The target was a type III toxin-antitoxin system toxin of the ToxN/AbiQ family, from Eggerthellaceae.

Target sequence: MSGSSSRAAHLFYKGEIMGALNFYTVDQAYIDELQAIEPKVPNVQYEKHNKFVCGVLFRIHGLDYFAPVSSFTKSQKTSFVIKNVNNKPVGSLRFSFMFPIPPDLRAVKSFDEEDYQRKRLLLEEYQYCNRKARQIVSKAQHVYDMATSGKDPHLAAVCCDFKRLEAHLRERQANS

Starting minibinder: SLEDLTIDELIAVAHRVPTPAGKRLFQQLQAAAFSDGVTADEESELIKKYAPILRKVLEEARAQ

Structure prediction before any mutation:
């Protein structure tokens, strides 16, 4: 509590709360736990580069949602394209595979272990996401609504089963 | 046509195939979809690579 990290995550960045998106690493045991219920939850451990997520996108029923960051740039109904400082597509947020993460199971991603080129790319993506934060959050919320309402069965079939993940987290909380 | 789908749509189709080949393909597609360093050109090449494989997996699953 004392010190550096969190006068609650939002107090560390007072003034950024309304538009503050960050990149996070996620506890691997939690990912394994979710994949047992919903295999579409992406793996975060890879040989070359571990993956990270972007959030908080929105909160529903006390749960904070995050989307994986991908290097794919094709525009889709269920993604948001990330551009660099030269306005060129360099990645995307994949809302198809967004999932809730409790605060104690995520940490702000450090770029210190990355080489210069990757640090620069990640910083540019971070800055772009925060410039577009309202649009990103709005689209993430829309994808969630369409996937959970029954209005778009094709989109629902592409997405993670958000309601199943949420039920699991309620049970997880009750057993802790 | 499977070649007209996005990677996310191909993943969803593979996920529904209950065979061991379907499960393996799903894992391969999911890993590819979240790989760092894959460019936009490589996304199109992944669709070209995996769509025919998925077609064979679907045909094999139907024959059972």
């Amino acid at each position: 509590m004392s010190g550096s990290s969190s006068r609650a995550a939002h107090l560390f960045y007072k003034g950024e709360i309304m538009g503050a998106l960050n990149f996070y690493t996620v506890d691997q045991a939690y990912i394994d736990e979710l994949q047992a219920i919903e295999p579409k939850v992406p793996n975060v451990q890879y040989e070359k580069h571990n993956k990270f997520v972007c959030g908080v996108l929105f909160r529903i029923h006390g749960l904070d949602y995050f989307a994986p960051v991908s290097s794919f740039t094709k525009s889709q109904k269920t993604s948001f394209v990330i551009k660099n400082v030269n306005n060129k597509p360099v990645g995307s947020l994949r809302f198809s595979f967004m999932f809730p993460i409790p605060p104690d199971l995520r940490a702000v991603k450090s770029f210190d272990e990355e080489d210069y080129q990757r640090k620069r790319l990640l910083l540019e993506e971070y800055q772009y996401c925060n410039r577009k934060a309202r649009q990103i959050v709005s689209k993430a919320q829309h994808v969630y609504d369409m996937a959970t309402s029954g209005k778009d069965p094709h989109l629902a079939a592409v997405c993670c089963d958000f309601k199943r993940l949420e039920a699991h987290l309620r049970e997880r909380q009750a057993n802790s | 046509s499977l070649e007209d789908l996005t990677i996310d749509e191909l993943i969803a189709v593979a996920h529904r195939v209950p065979t061991p080949a379907g499960k393996r393909l799903f894992q391969q597609l999911q890993a590819a979809a979240f790989s760092d360093g894959v460019t936009a050109d490589e996304e199109s090449e992944l669709i070209k690579k995996y769509a025919p494989i998925l077609r064979k997996v679907l045909e094999e699953a139907r024959a059972q």

Every structure and outcome here came from a model's prediction, not from an experiment.

The first mutant carried E9D, and the prediction left the reference, at this point the starting design, as the better binder. In binder helix 1, Glu9 had both hydrogen-bonded to target His154 and rested against it. Aspartate, one methylene shorter, kept the bond but lost the packing, suggesting that reach mattered even with the charge unchanged.

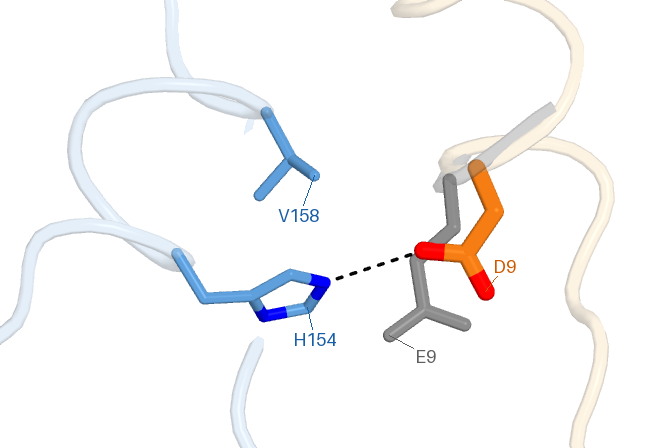
E9D beside target His154 and Val158, with the old side chain gray, the new one orange and target residues blue. The close-ups each come from a single predicted structure, whose polar contacts are dashed; the description keeps to bonds found in a majority of the models.

The next mutation modeled was D8E, and it appeared to impair binding. Asp8, also in helix 1, had formed a salt bridge with target Arg94, hydrogen-bonded to Ser96 and lain against Phe97. With glutamate, the binder could not be placed reliably. The longer side chain may have carried the carboxylate past its partners.

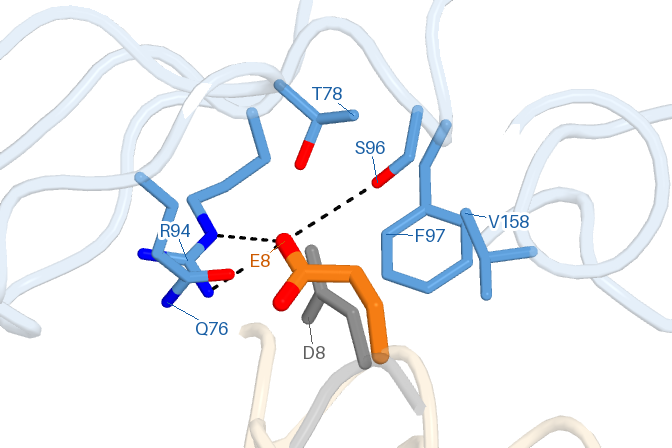
D8E among target Arg94, Ser96 and Phe97.

The computed verdict on Q30G was that it seemed to hurt binding. From helix 2, Gln30 had hydrogen-bonded to the target backbone at Pro39, Lys40 and Val41. The mutant gave no dependable complex, plausibly because glycine has no side chain to make such bonds and tends to loosen helices.

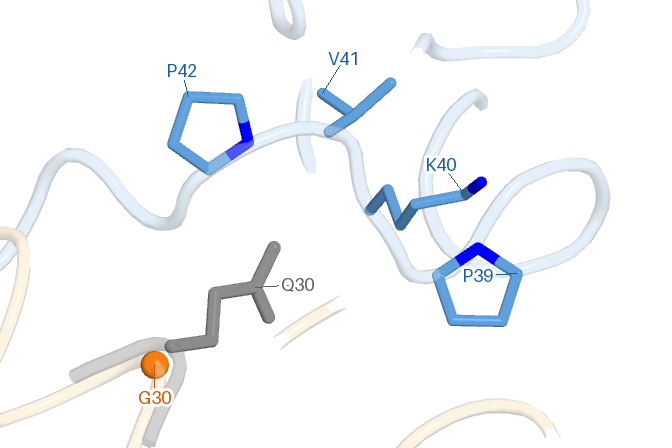
Q30G beside target Pro39, Lys40 and Val41.

D8V and E43F were examined together, and the predicted call was much weaker binding. Valine removed the binder's charge opposite target Arg94, while phenylalanine replaced a helix 3 glutamate that had touched target Phe72 and bonded to the backbone of Lys74. The binding geometry became uncertain, and the damage could not be assigned to either mutation alone.

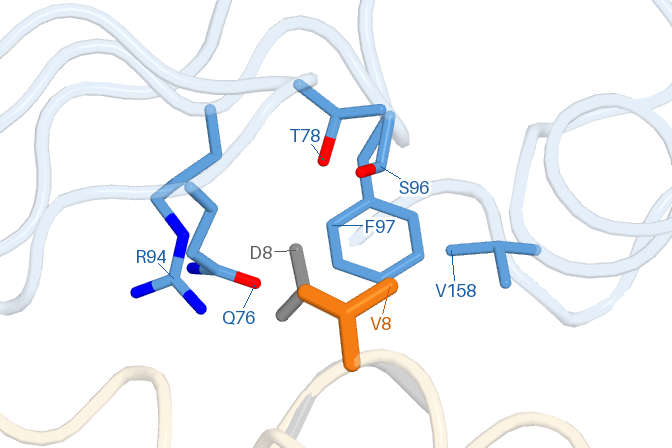
D8V, laid onto the reference's pose, near target Arg94, Ser96 and Phe97.

Against the target, the A12L mutant was predicted to perform worse than the reference. Ala12 in helix 1 had sat against target Val158, and leucine reached Ala157 as well. Elsewhere, binder Ala33 gained contact with target Phe72, while binder Gln30 stopped packing against target Lys40. The added bulk may have nudged the binder into a poorer overall fit.

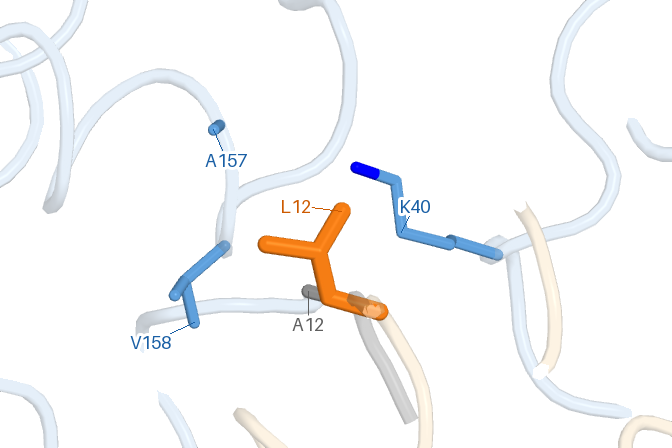
A12L facing target Ala157 and Val158.

With D36E, binding was expected to decrease relative to the reference. Asp36, in the loop between binder helices 2 and 3, had formed salt bridges with target Lys51 and Arg118 and touched His49. Glutamate kept the charge but yielded no trustworthy placement, suggesting that this basic patch suited the shorter acid.

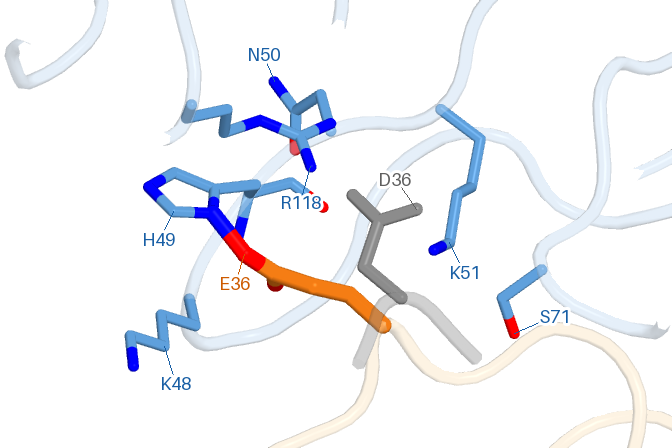
D36E among target His49, Lys51 and Arg118.

When E43W went in, the mutant roughly matched the reference in predicted binding and was not kept. Tryptophan still met target Phe72 but gave up the glutamate's contacts with Lys74, and other contacts shifted across the interface. Its broad ring may have made up for the lost polar interaction.

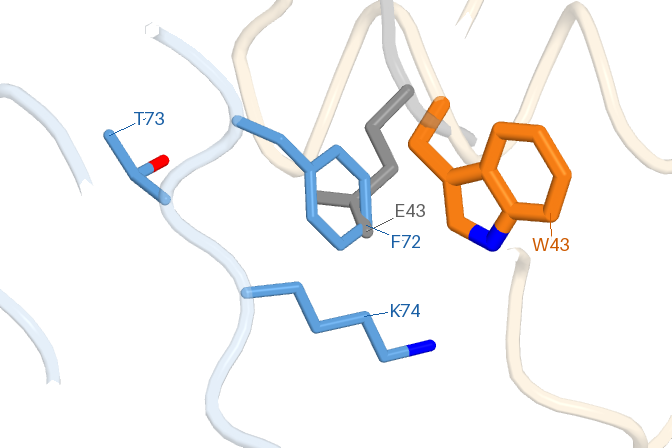
E43W beside target Phe72, Thr73 and Lys74.

Modeled next were A33L and F34H, both in helix 2, and together they appeared to enhance binding. Binder Ala33 had only grazed the target, whereas leucine settled against target Phe72 and Phe97, a natural setting for a hydrophobic side chain. Binder His34 retained the phenylalanine's contacts with target Pro42, Tyr46, Pro68 and Phe97, but packed against Lys51 in place of Arg94. Neither mutation could be credited alone, and both entered the new reference.

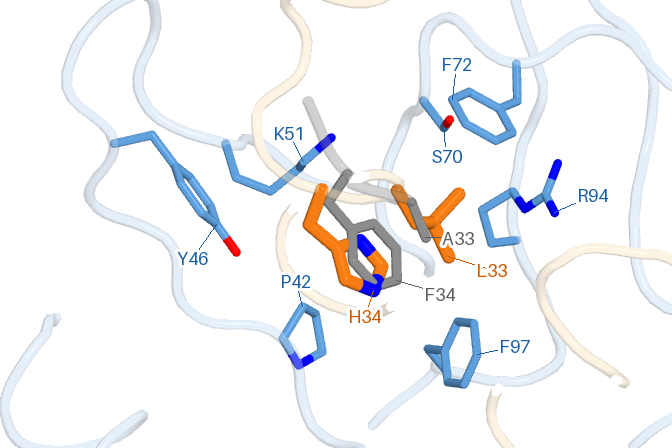
A33L and F34H amid target Pro42, Tyr46, Lys51, Phe72 and Phe97.

For R16Q with L33A, the prediction was that the pair seemed to hurt binding. Arg16 in helix 1 had scarcely reached target Ala157, and glutamine made no lasting contact. Restoring binder Ala33 gave up the packing against target Phe72 and Phe97. That loss was the likelier cause, although an effect from position 16 could not be excluded.

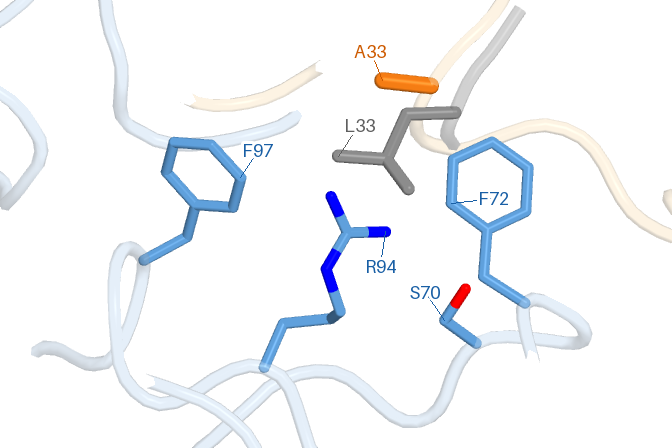
L33A near target Phe72, Arg94 and Phe97.

H15Y came next, and the predicted call was enhanced binding. In helix 1, tyrosine lay against target Pro39 and Lys40, as histidine had, and binder Ser44 gained a hydrogen bond to target Lys74. The unchanged local partners explained little, though a larger ring might cover the proline and the lysine's hydrocarbon stem more fully. Tyr15 joined Leu33 and His34 in the reference.

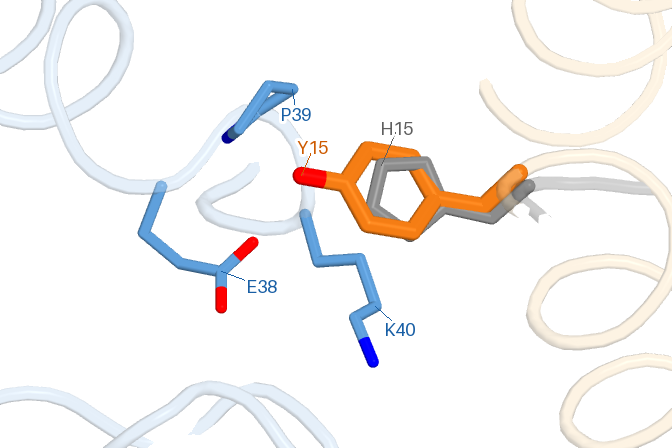
H15Y beside target Glu38, Pro39 and Lys40.

The mutant combining T6I and D41Y was computed to perform far worse against the target than the reference. Thr6, just before helix 1, had hydrogen-bonded to target Gln76, which an isoleucine side chain cannot do. Asp41 had no stable target contact, but an acid near the start of helix 3 may have steadied the binder's fold. No reliable complex emerged to separate these possibilities.

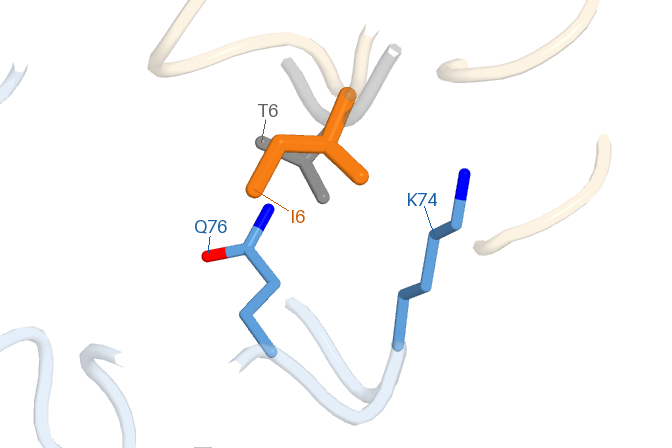
T6I near target Lys74 and Gln76.

Once G37L was introduced, binding was expected to increase. Gly37, in the binder loop after helix 2, had made no consistent contact, whereas leucine reached target Lys48, probably using the nonpolar part of the lysine's side chain. Among other shifts, binder Asp8 gained a hydrogen bond to target Thr78 and binder Ala40 met target Thr73, while binder His34 left target Phe97. Leu37 was carried forward in the reference.

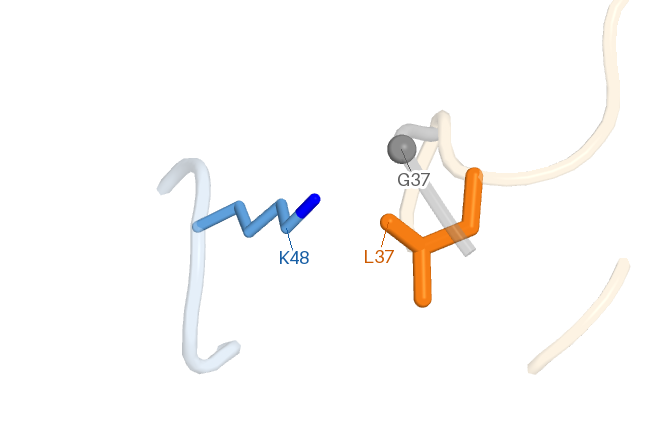
G37L beside target Lys48.

With V38I in place, the reference remained by far the better predicted binder. Like valine, isoleucine at this binder loop position bonded through its backbone to target Ser71 and leaned on Phe72. Binder Leu46 even gained contact with that same ring. The contacts did not explain so large a penalty for one extra carbon.

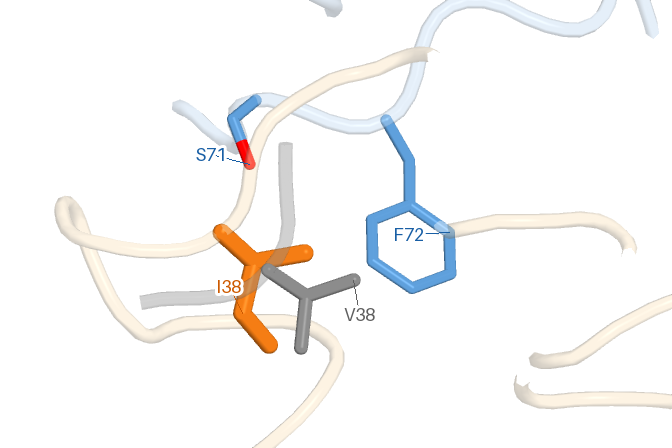
V38I next to target Ser71 and Phe72.

When Q30K was modeled, it appeared to impair binding. In the reference, binder Gln30 had bonded to the target backbone at Pro39 and Lys40; lysine bonded at Pro39 and Val41 instead, and binder Tyr15 lost contact with target Lys40. Taken with the glycine result, this suggested that a neutral amide, able to both donate and accept hydrogen bonds, suited this stretch of backbone.

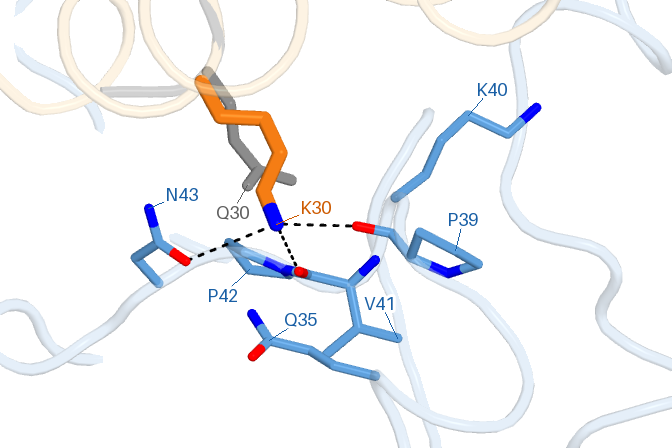
Q30K alongside target Pro39, Lys40 and Val41.

The computed assessment of H34D was that it seemed to hurt binding severely. Binder His34 had nestled among target Pro42, Tyr46, Lys51 and Pro68, and the mutant had no convincing placement. This largely nonpolar pocket had accommodated both phenylalanine and histidine, so it probably favored a ring over a small charged group that is costly to strip of water.

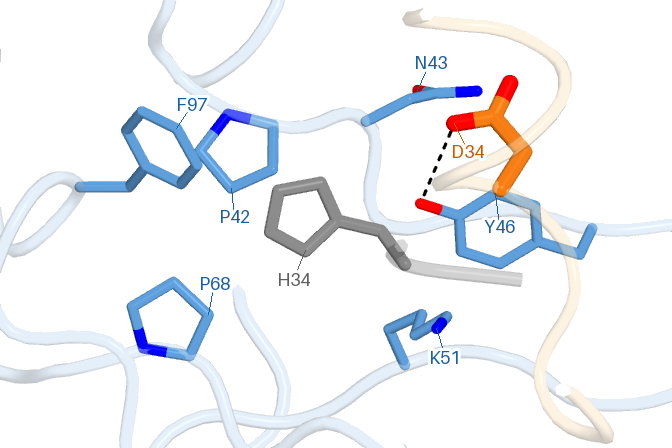
H34D among target Pro42, Tyr46, Lys51 and Pro68.

On examining S35A, the predicted call was reduced binding. Ser35, at the end of helix 2, had touched target Tyr46. Alanine lost that contact and bonded through its backbone to target Ser71, while binder Asp36 lost its own bond to that residue. Removing the hydroxyl may have rearranged the adjoining loop.

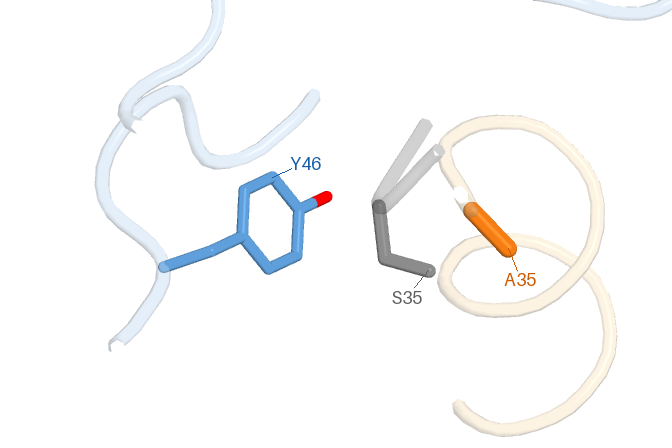
S35A beside target Tyr46.

Against the target, a mutant with both H34D and V38I was predicted to fare far worse than the reference. It lost the ring facing target Pro42 and Tyr46, added bulk beside target Phe72, and could not be positioned with confidence. Each mutation had been strongly unfavorable alone, and neither rescued the other.

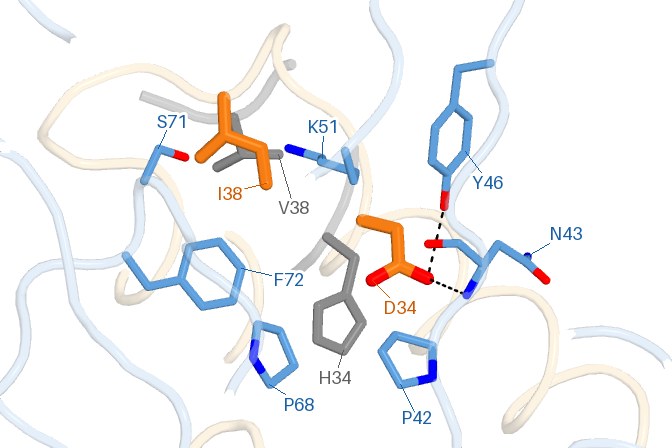
H34D and V38I with target Pro42, Tyr46, Ser71 and Phe72.

After E43D, binding was expected to fall sharply relative to the reference. Aspartate still touched target Phe72 and Lys74 but lost the glutamate's hydrogen bonds to the backbone of Thr73 and Lys74. Binder Asp36 also lost its salt bridge with target Lys51. Since tryptophan had been tolerated earlier without such backbone bonds, aspartate perhaps lacked both the reach to make them and the surface to compensate.

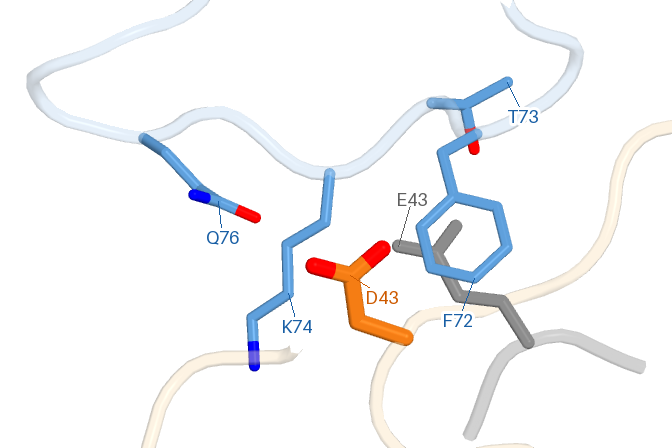
E43D beside target Phe72, Thr73 and Lys74.

When Y15H went ahead, the reference was predicted to stay the better binder. Histidine still lay against target Pro39 and Lys40, while contacts shifted elsewhere, including loss of the bond from binder Asp8 to target Thr78. This reversal supported the earlier preference for tyrosine, now with binder Leu37 present.

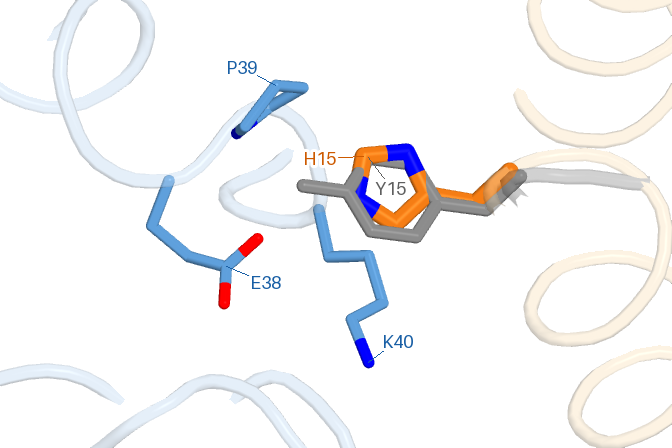
Y15H near target Glu38, Pro39 and Lys40.

The best design overall carried H15Y, A33L, F34H and G37L. It was predicted to bind far better than the starting design, with a confidently modeled interface.

Final sequence: SLEDLTIDELIAVAYRVPTPAGKRLFQQLQAALHSDLVTADEESELIKKYAPILRKVLEEARAQ

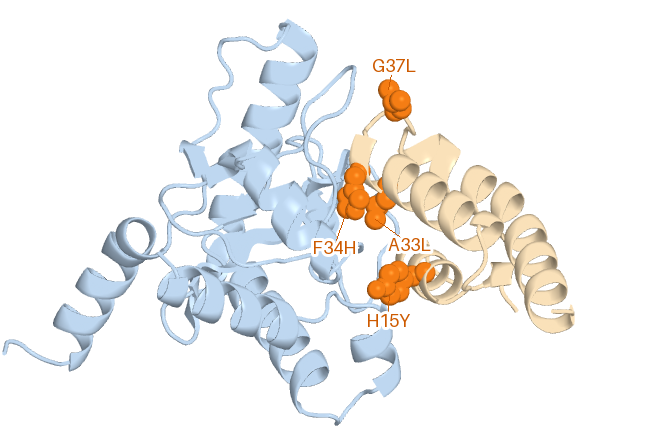
The whole final complex, with the target pale blue, the binder pale orange and side chains that differ from the start as orange spheres.

The predictions favored a binder whose polar side chains had particular lengths: Asp8 facing target Arg94 and Ser96, Glu9 against target His154, Gln30 along the target backbone at Pro39 and Lys40, and Asp36 paired with target Lys51 and Arg118. Binder position 43 suited glutamate, which reached the target backbone at Thr73 and Lys74, although tryptophan was tolerated.

Around these anchors, they favored packing from Tyr15 over target Pro39 and Lys40, Leu37 against target Lys48, and, as a pair, Leu33 on target Phe72 and Phe97 with the His34 ring among target Pro42, Tyr46 and Pro68. Smaller residues were preferred elsewhere on the binder, with Ala12 opposite target Val158 and Val38 beside target Phe72, and Ser35 did better with its hydroxyl intact.

They argued against lengthening the binder's acids at 8 and 36, shortening those at 9 and 43, putting glycine or lysine at 30, placing aspartate at 34, or adding bulk at 12 or 38. Even substitutions that looked conservative could carry a large predicted cost against this target.